The target is the DNA-binding-domain protein of the excisionase family from Hyphomicrobiales, possibly represented here by a single domain. Its binding site combines a helical surface with two strands and the loop between them.

Target sequence: MSEVVGSAAGGEKAAYTIPEFGADHGIGRSLVYEEIASGRLKCRKVGRRTIILAKDAAAWRDALPEGRAA

Starting antibody Fv: VH: QVQLQQSGPGLVKPSQTLSLTCGISGDSISNTESIWNWLRQSPSRGLEWLGRTYYHLRFRNDYAVSMKSRITINPDTSRNQFSLQLNSVTPEDTAVYYCARVVSFESNPPALAFDVWGRGTLVTVSS VL: QSVLTQPPSASGTPGQRVTISCSGSSSDVDMDGINWYQQVPGKPPKLLIYYNTKRASGVSDRFSGSKSGTSASLAISGLQSEDEADYYCEAYDDKNNEDVFGGGTKLTVL

Backbone model:
Amino acid sequence: MSEVVGSAAGGEKAAYTIPEFGADHGIGRSLVYEEIASGRLKCRKVGRRTIILAKDAAAWRDALPEGRAA
Amino acid sequence: QVQLQQSGPGLVKPSQTLSLTCGISGDSISNTESIWNWLRQSPSRGLEWLGRTYYHLRFRNDYAVSMKSRITINPDTSRNQFSLQLNSVTPEDTAVYYCARVVSFESNPPALAFDVWGRGTLVTVSS
Amino acid sequence: QSVLTQPPSASGTPGQRVTISCSGSSSDVDMDGINWYQQVPGKPPKLLIYYNTKRASGVSDRFSGSKSGTSASLAISGLQSEDEADYYCEAYDDKNNEDVFGGGTKLTVL
């Protein structure tokens, strides 16, 4: 358990590109851009490249609605 | 008003190095919100992005995959300019060369586009 | 390698509306961030539309951009002789970290 907090080794990346985020979260590229445009998913720029920091990916996952129970 | 002034020779012999300079007025080459680019345009290849330099913690360069082995872009903070060097040129490198700035426009995510262009420099590669 | 495809030419008469398409042929090209440029002969390109639909400062509202799926369009309404130019779409290819331009469309005003 010691290596899980704040570590990308064998676990979550420090940051994602847009294609990586979509692939790793099971959503299409268009939905990723929609989530960014709405403000629900935060991003950063390095030159032309858009990246999503691990902390912002985690916040996005935590804010997802639960599936409905019967 | 941001303006880009290009300079450099318009004739280069095959196998030599093409060298161009882009001077910047109205902005700084180390402005973290600006990205500085070289492009070229020819009848056979159309408009073609070659590479960029920009400041993010340090100057960084990105080059087109097709150009990586031959291209160098150098920022010069003391002269507020950036240069293009393209090695081992052939007649296929004959083109109008442009420098251009990319900036972020307000949107979410931030939209980036080429907002200011130099006038262009025709470079002919010929014996 | 990513390619943006435009028709090589388009034409219309004064007062008409013309559209110019731009299609991405690769999933690696960012079609959510298409920019459009006008190039009058002998001059450098000029930004018209950024981020699919937004007009650059000083650009006439006769120019509009749209996007549907993997295709983007530039529309010019109320066509004027001054609109005779080459038009380019551009996108960022995040796989190769490159800016990619379409082949250009030569617009003729008849």

Binder residues carry the prefix HC (heavy chain) or LC (light chain) and are numbered sequentially along each chain; residues without a prefix belong to the target. The helical part of the site includes Arg29, Ser30, Tyr33, Ile36 and Ala37, while the strand-and-loop segment runs from Lys45 to Thr50. All structures and binding outcomes described here are computed, and none has been measured.

The predicted change in binding for LC A91S is negligible. The CDR-L3 alanine only grazes Arg48, and the serine makes no steady contact with the target, so little appears to be at stake. The starting design remains the incumbent.

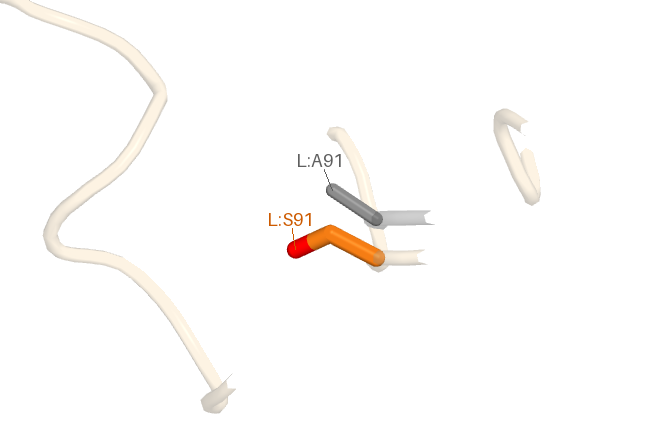
LC A91S, with the old side chain in gray and the new in orange; target residues, blue in close-ups, are too distant to be drawn here. Each close-up shows one of several predicted models, with close polar atoms joined by dashes; the text counts only contacts that most of the models share.

Binding is next evaluated for LC D32A, which is predicted neither to help nor to hurt. The CDR-L1 aspartate rests against Tyr33, whereas alanine scarcely reaches it. That packing seems dispensable in this setting, and the substitution is not kept.

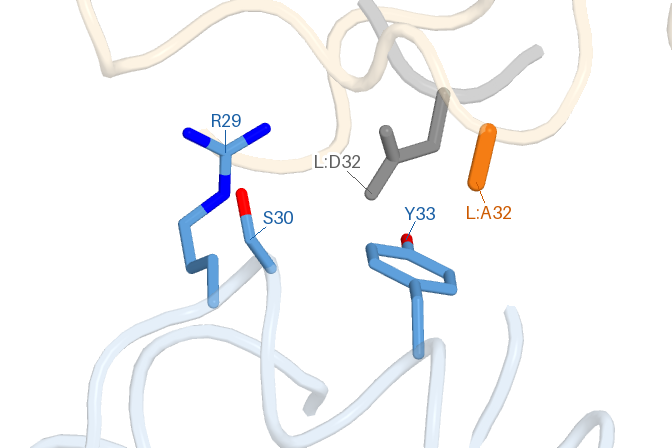
LC D32A beside target Arg29, Ser30 and Tyr33.

The modelled outcome for LC D28E, compared with the incumbent, is a wash. A backbone hydrogen bond from this CDR-L1 position to Arg29 gives way to a glancing contact, while LC Asp99 gains packing against Arg48. These changes may offset each other, and the incumbent stands.

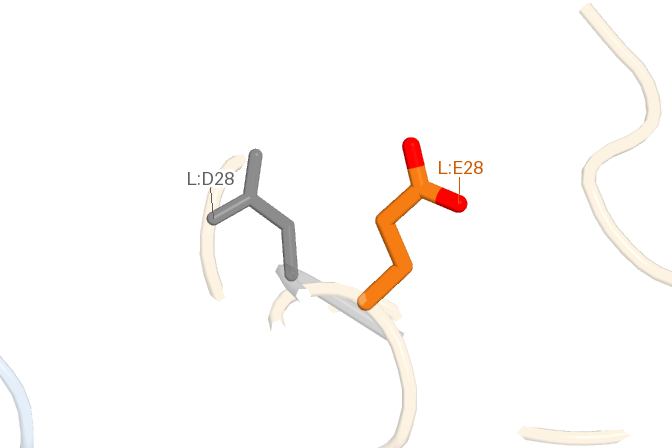
LC D28E, with the old binder laid onto the new pose and no target residue near enough to draw.

Swap in HC P109V and the Fv becomes a stronger predicted binder. The CDR-H3 proline lies against Ile36 and Ala37, and valine retains only the Ala37 contact. However, neighbouring HC Pro110 now meets Tyr33 and Thr50, and LC Asp30 forms a salt bridge with Arg29. Removing one of two consecutive prolines may let the loop settle more favorably. This mutant becomes the incumbent.

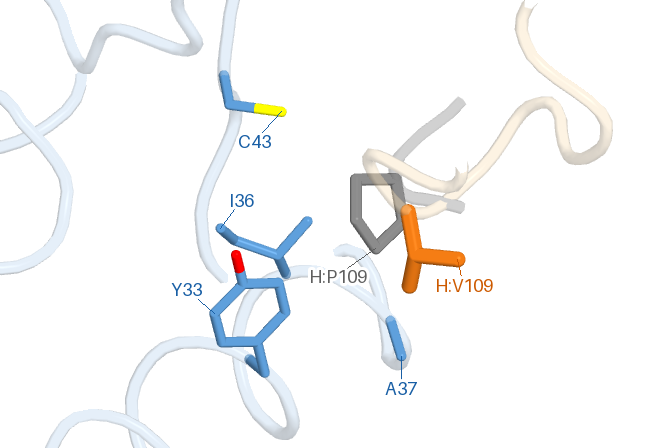
HC P109V with target Tyr33, Ile36, Ala37 and Cys43.

The predicted change in binding for LC Y92G is a large decrease. The CDR-L3 tyrosine packs against Arg48 and Arg49, and glycine removes that side chain entirely. The mutant cannot be placed on the target with confidence, so its contacts are unknown, and it is discarded.

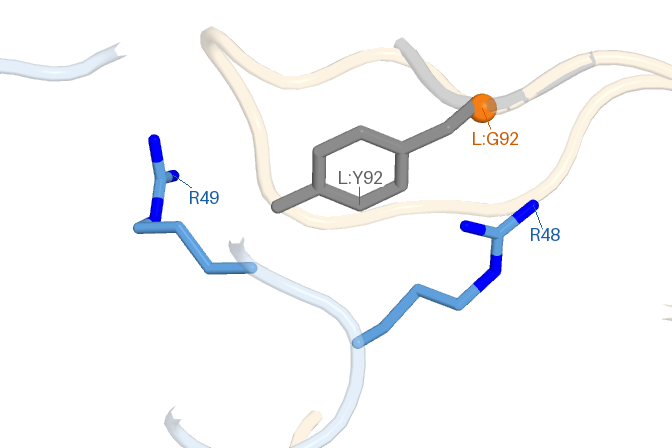
LC Y92G laid onto the earlier design's pose, with target Arg48 and Arg49.

Binding is evaluated for LC Y92S, which is expected to hurt it severely. Again no reliable pose emerges. Serine has a hydroxyl but lacks the broad ring that lies against the two arginines, suggesting that a small polar group cannot stand in for tyrosine. The incumbent is retained.

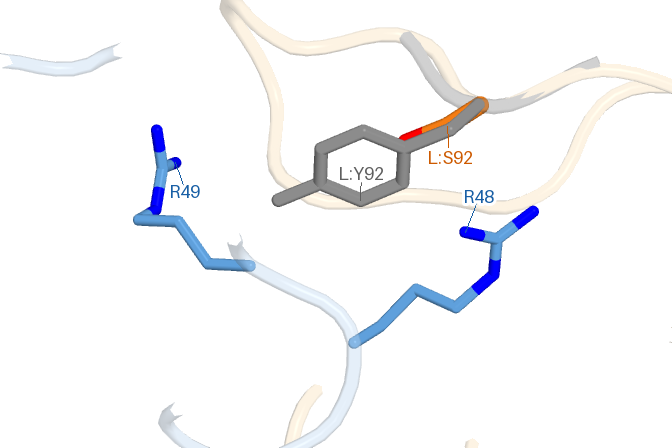
LC Y92S superimposed on the earlier design's pose, beside target Arg48 and Arg49.

For HC Y54L, the computed binding outcome against the incumbent is a loss. In the incumbent, this CDR-H2 tyrosine covers Val46 and Gly47, but leucine reaches only Gly47. Packing also disappears between LC Asp32 and Arg29 and between LC Tyr51 and Tyr33. The larger, flatter side chain may help seat the whole Fv, and it stays.

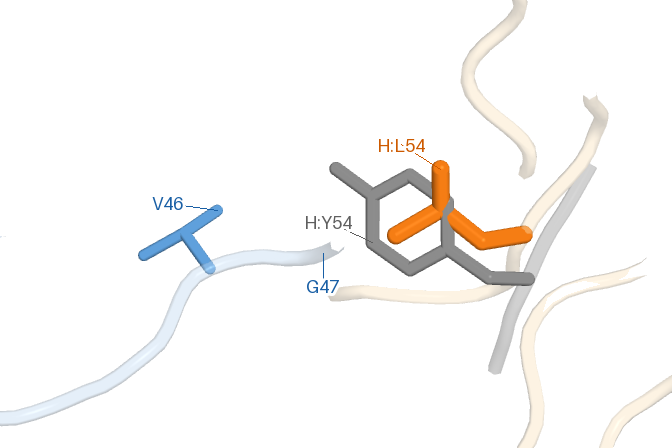
HC Y54L with target Val46 and Gly47.

With HC L112F/LC G33S swapped in, the binder is predicted to bind more strongly. The CDR-H3 phenylalanine packs against Lys45 and Arg48, as the leucine does, and the CDR-L1 serine brushes Tyr33, where glycine has no steady contact. HC Val109 also gains packing against Tyr33. Lost are the hydrogen bond from LC Asp32 to Ser30, the salt bridge from LC Glu90 to Arg48, and the contact of LC Tyr92 with Arg49. An aromatic ring may suit the two cationic side chains, but neither substitution can be credited alone. Both pass into the new incumbent.

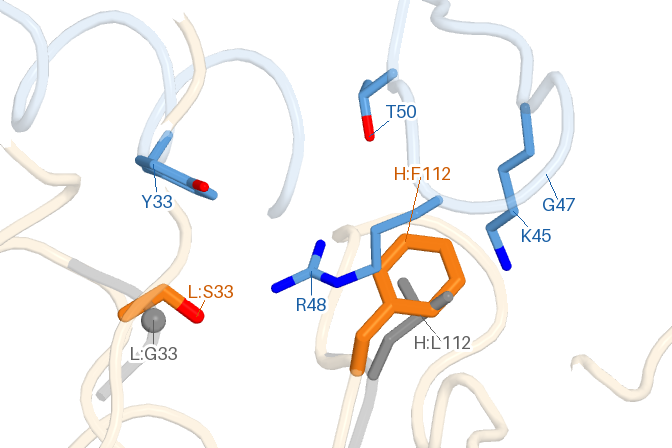
HC L112F/LC G33S with target Tyr33, Lys45, Gly47, Arg48 and Thr50.

The modelled change in binding for HC F112Q is a decrease. Glutamine keeps the packing against Lys45 and Arg48 and adds hydrogen bonds to both and to the Gly47 backbone. The contacts lost in the preceding mutant return, but HC Ser104 loses its hydrogen bond to Lys45 and HC Val109 leaves Tyr33. A nonpolar side chain seems preferable here, perhaps because the new hydrogen bonds do not repay the cost of stripping water from an amide. Phenylalanine is kept.

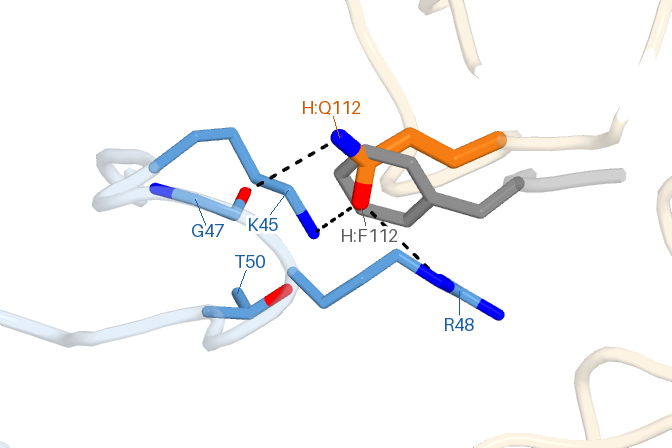
HC F112Q among target Lys45, Gly47, Arg48 and Thr50.

Binding is evaluated for LC Y92M, which is predicted to weaken it. Methionine lies against Arg48 as tyrosine does, and LC Glu90 regains its salt bridge to that residue. The contacts alone do not explain the loss, though a flexible chain may match the flat guanidinium group less well than a ring. The incumbent is unchanged.

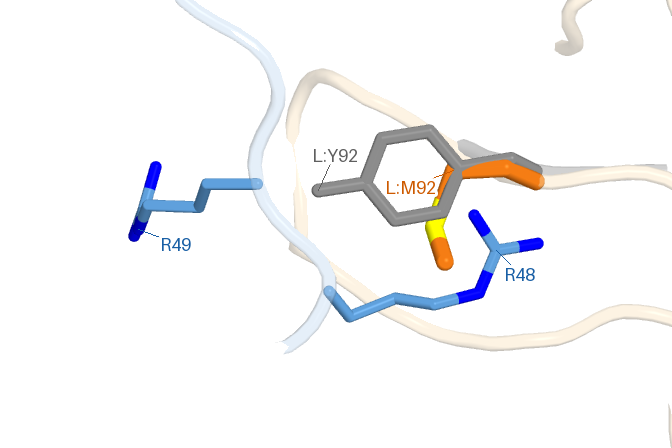
LC Y92M with target Arg48 and Arg49.

Relative to the incumbent, the expected binding outcome for LC D99S is a loss. The CDR-L3 aspartate forms a salt bridge with Arg48, whereas serine has no lasting target contact. CDR-H3 gains backbone-mediated hydrogen bonds to Lys45 and Ile36, but HC Pro110 parts from Thr50. The new bonds apparently cannot replace the charge pair, and the aspartate stays.

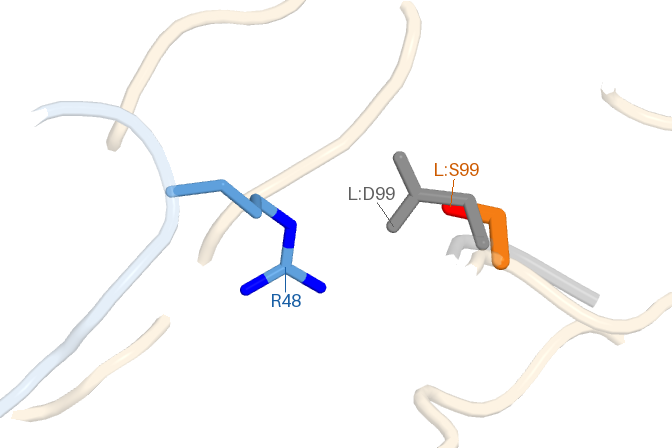
LC D99S beside target Arg48.

Swap in HC S104D and the result is a stronger binder in the prediction. The serine's hydrogen bond to Lys45 becomes a salt bridge with added packing. Further along CDR-H3, HC Asn108 and HC Val109 gain backbone hydrogen bonds to Lys45, and HC Pro110 reaches Ile18. The carboxylate plausibly holds the lysine where the loop can close around it. This mutant becomes the incumbent.

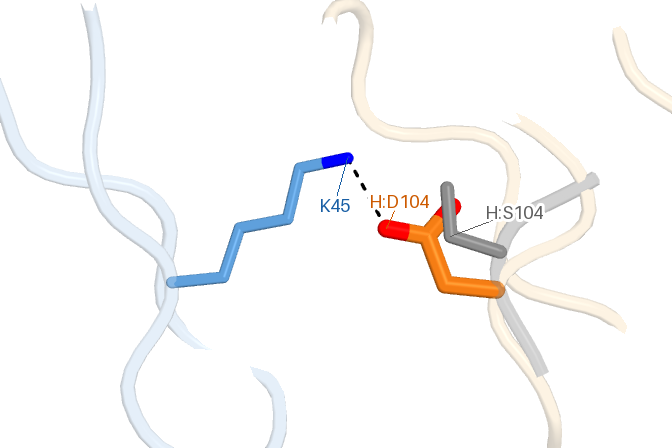
HC S104D beside target Lys45.

The computed change in binding for LC D28S is essentially nil. In the incumbent, this aspartate only skims Arg29, and serine makes no steady contact, consistent with a peripheral position. A salt bridge appears between HC Asp62 and Arg49 without evident net benefit, and the substitution is not adopted.

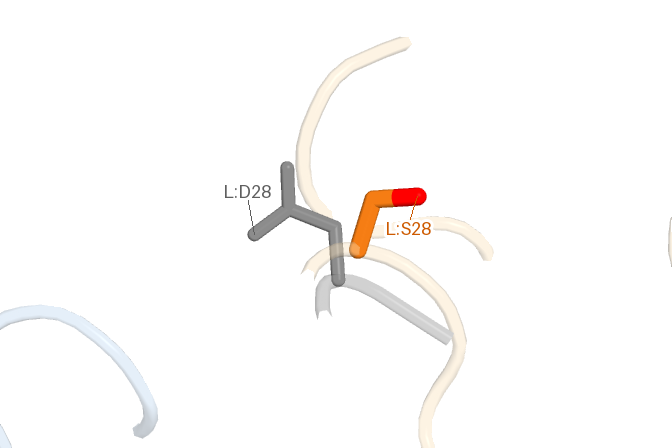
LC D28S, with no target residue close enough to be drawn.

Binding is evaluated for LC Y92N, which is modelled as hurting it. Asparagine still meets Arg48, but HC Phe112 shifts from Lys45 to Gly47, while LC Ser27 and LC Val29 gain backbone hydrogen bonds to Arg29. As with methionine, merely touching Arg48 seems insufficient, which points to a role for the aromatic ring. Tyrosine is retained.

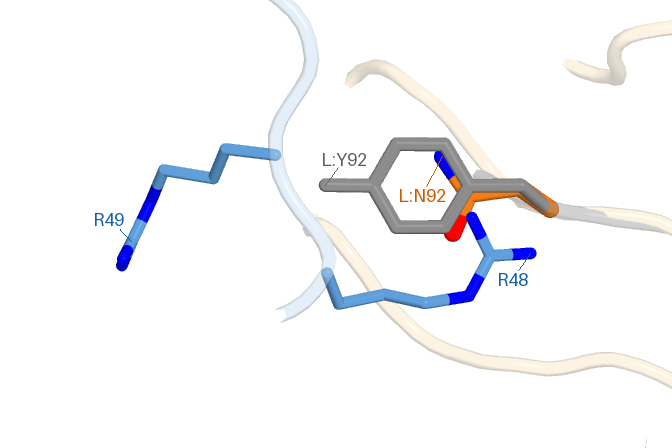
LC Y92N with target Arg48 and Arg49.

The predicted binding outcome for LC S33N, set against the incumbent, is a wash. The serine by now packs against the target's Tyr33, and asparagine keeps that contact while adding a hydrogen bond. Meanwhile HC Glu106, HC Asn108 and HC Val109 lose their backbone hydrogen bonds to Lys45, which may cancel the local gain. Serine stays.

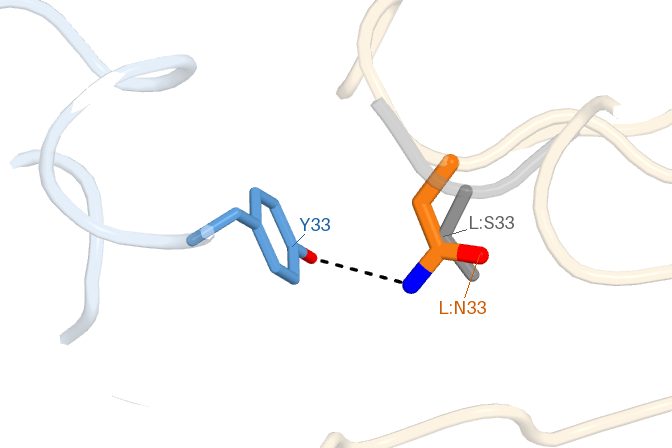
LC S33N beside target Tyr33.

The best design overall carries HC S104D/P109V/L112F and LC G33S. It is predicted to bind far better than the starting Fv, and its interface is modelled with confidence.

Final design: VH: QVQLQQSGPGLVKPSQTLSLTCGISGDSISNTESIWNWLRQSPSRGLEWLGRTYYHLRFRNDYAVSMKSRITINPDTSRNQFSLQLNSVTPEDTAVYYCARVVDFESNVPAFAFDVWGRGTLVTVSS VL: QSVLTQPPSASGTPGQRVTISCSGSSSDVDMDSINWYQQVPGKPPKLLIYYNTKRASGVSDRFSGSKSGTSASLAISGLQSEDEADYYCEAYDDKNNEDVFGGGTKLTVL

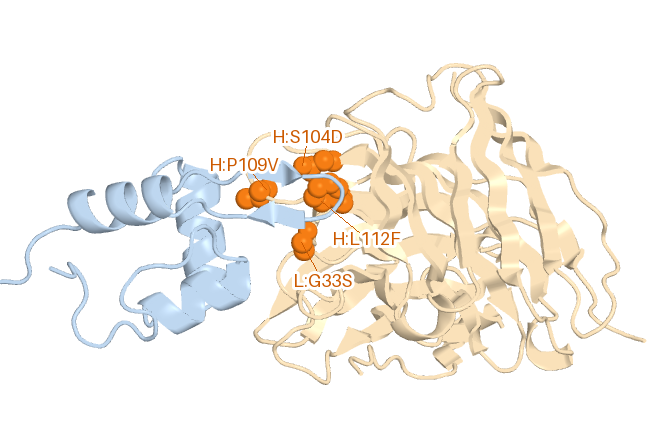
The whole final complex, with the target in pale blue, the binder in pale orange and the side chains that differ from the start as orange spheres.

The predictions favor a binder that meets this target's basic residues with both carboxylates and broad side chains. HC Asp104 pairs with Lys45, LC Asp99 with Arg48, and LC Asp30 and LC Asp94 with Arg29, although the last two are untested by substitution. Tyrosine is preferred at LC 92 against Arg48 and at HC 54 beside Gly47. HC 112 appears to suit a large nonpolar residue against Lys45 and Arg48, with phenylalanine favored in combination with LC Ser33. On the helical surface, valine is preferred to proline at HC 109, where it ultimately covers Tyr33, Ile36 and Ala37.

The substitutions tried at LC 28, 32 and 91 make little predicted difference, as does asparagine for serine at LC 33. The predictions disfavor trading the rings at LC 92, HC 54 or HC 112 for the non-aromatic residues tried, or removing the charge at LC 99, even when new hydrogen bonds appear in exchange.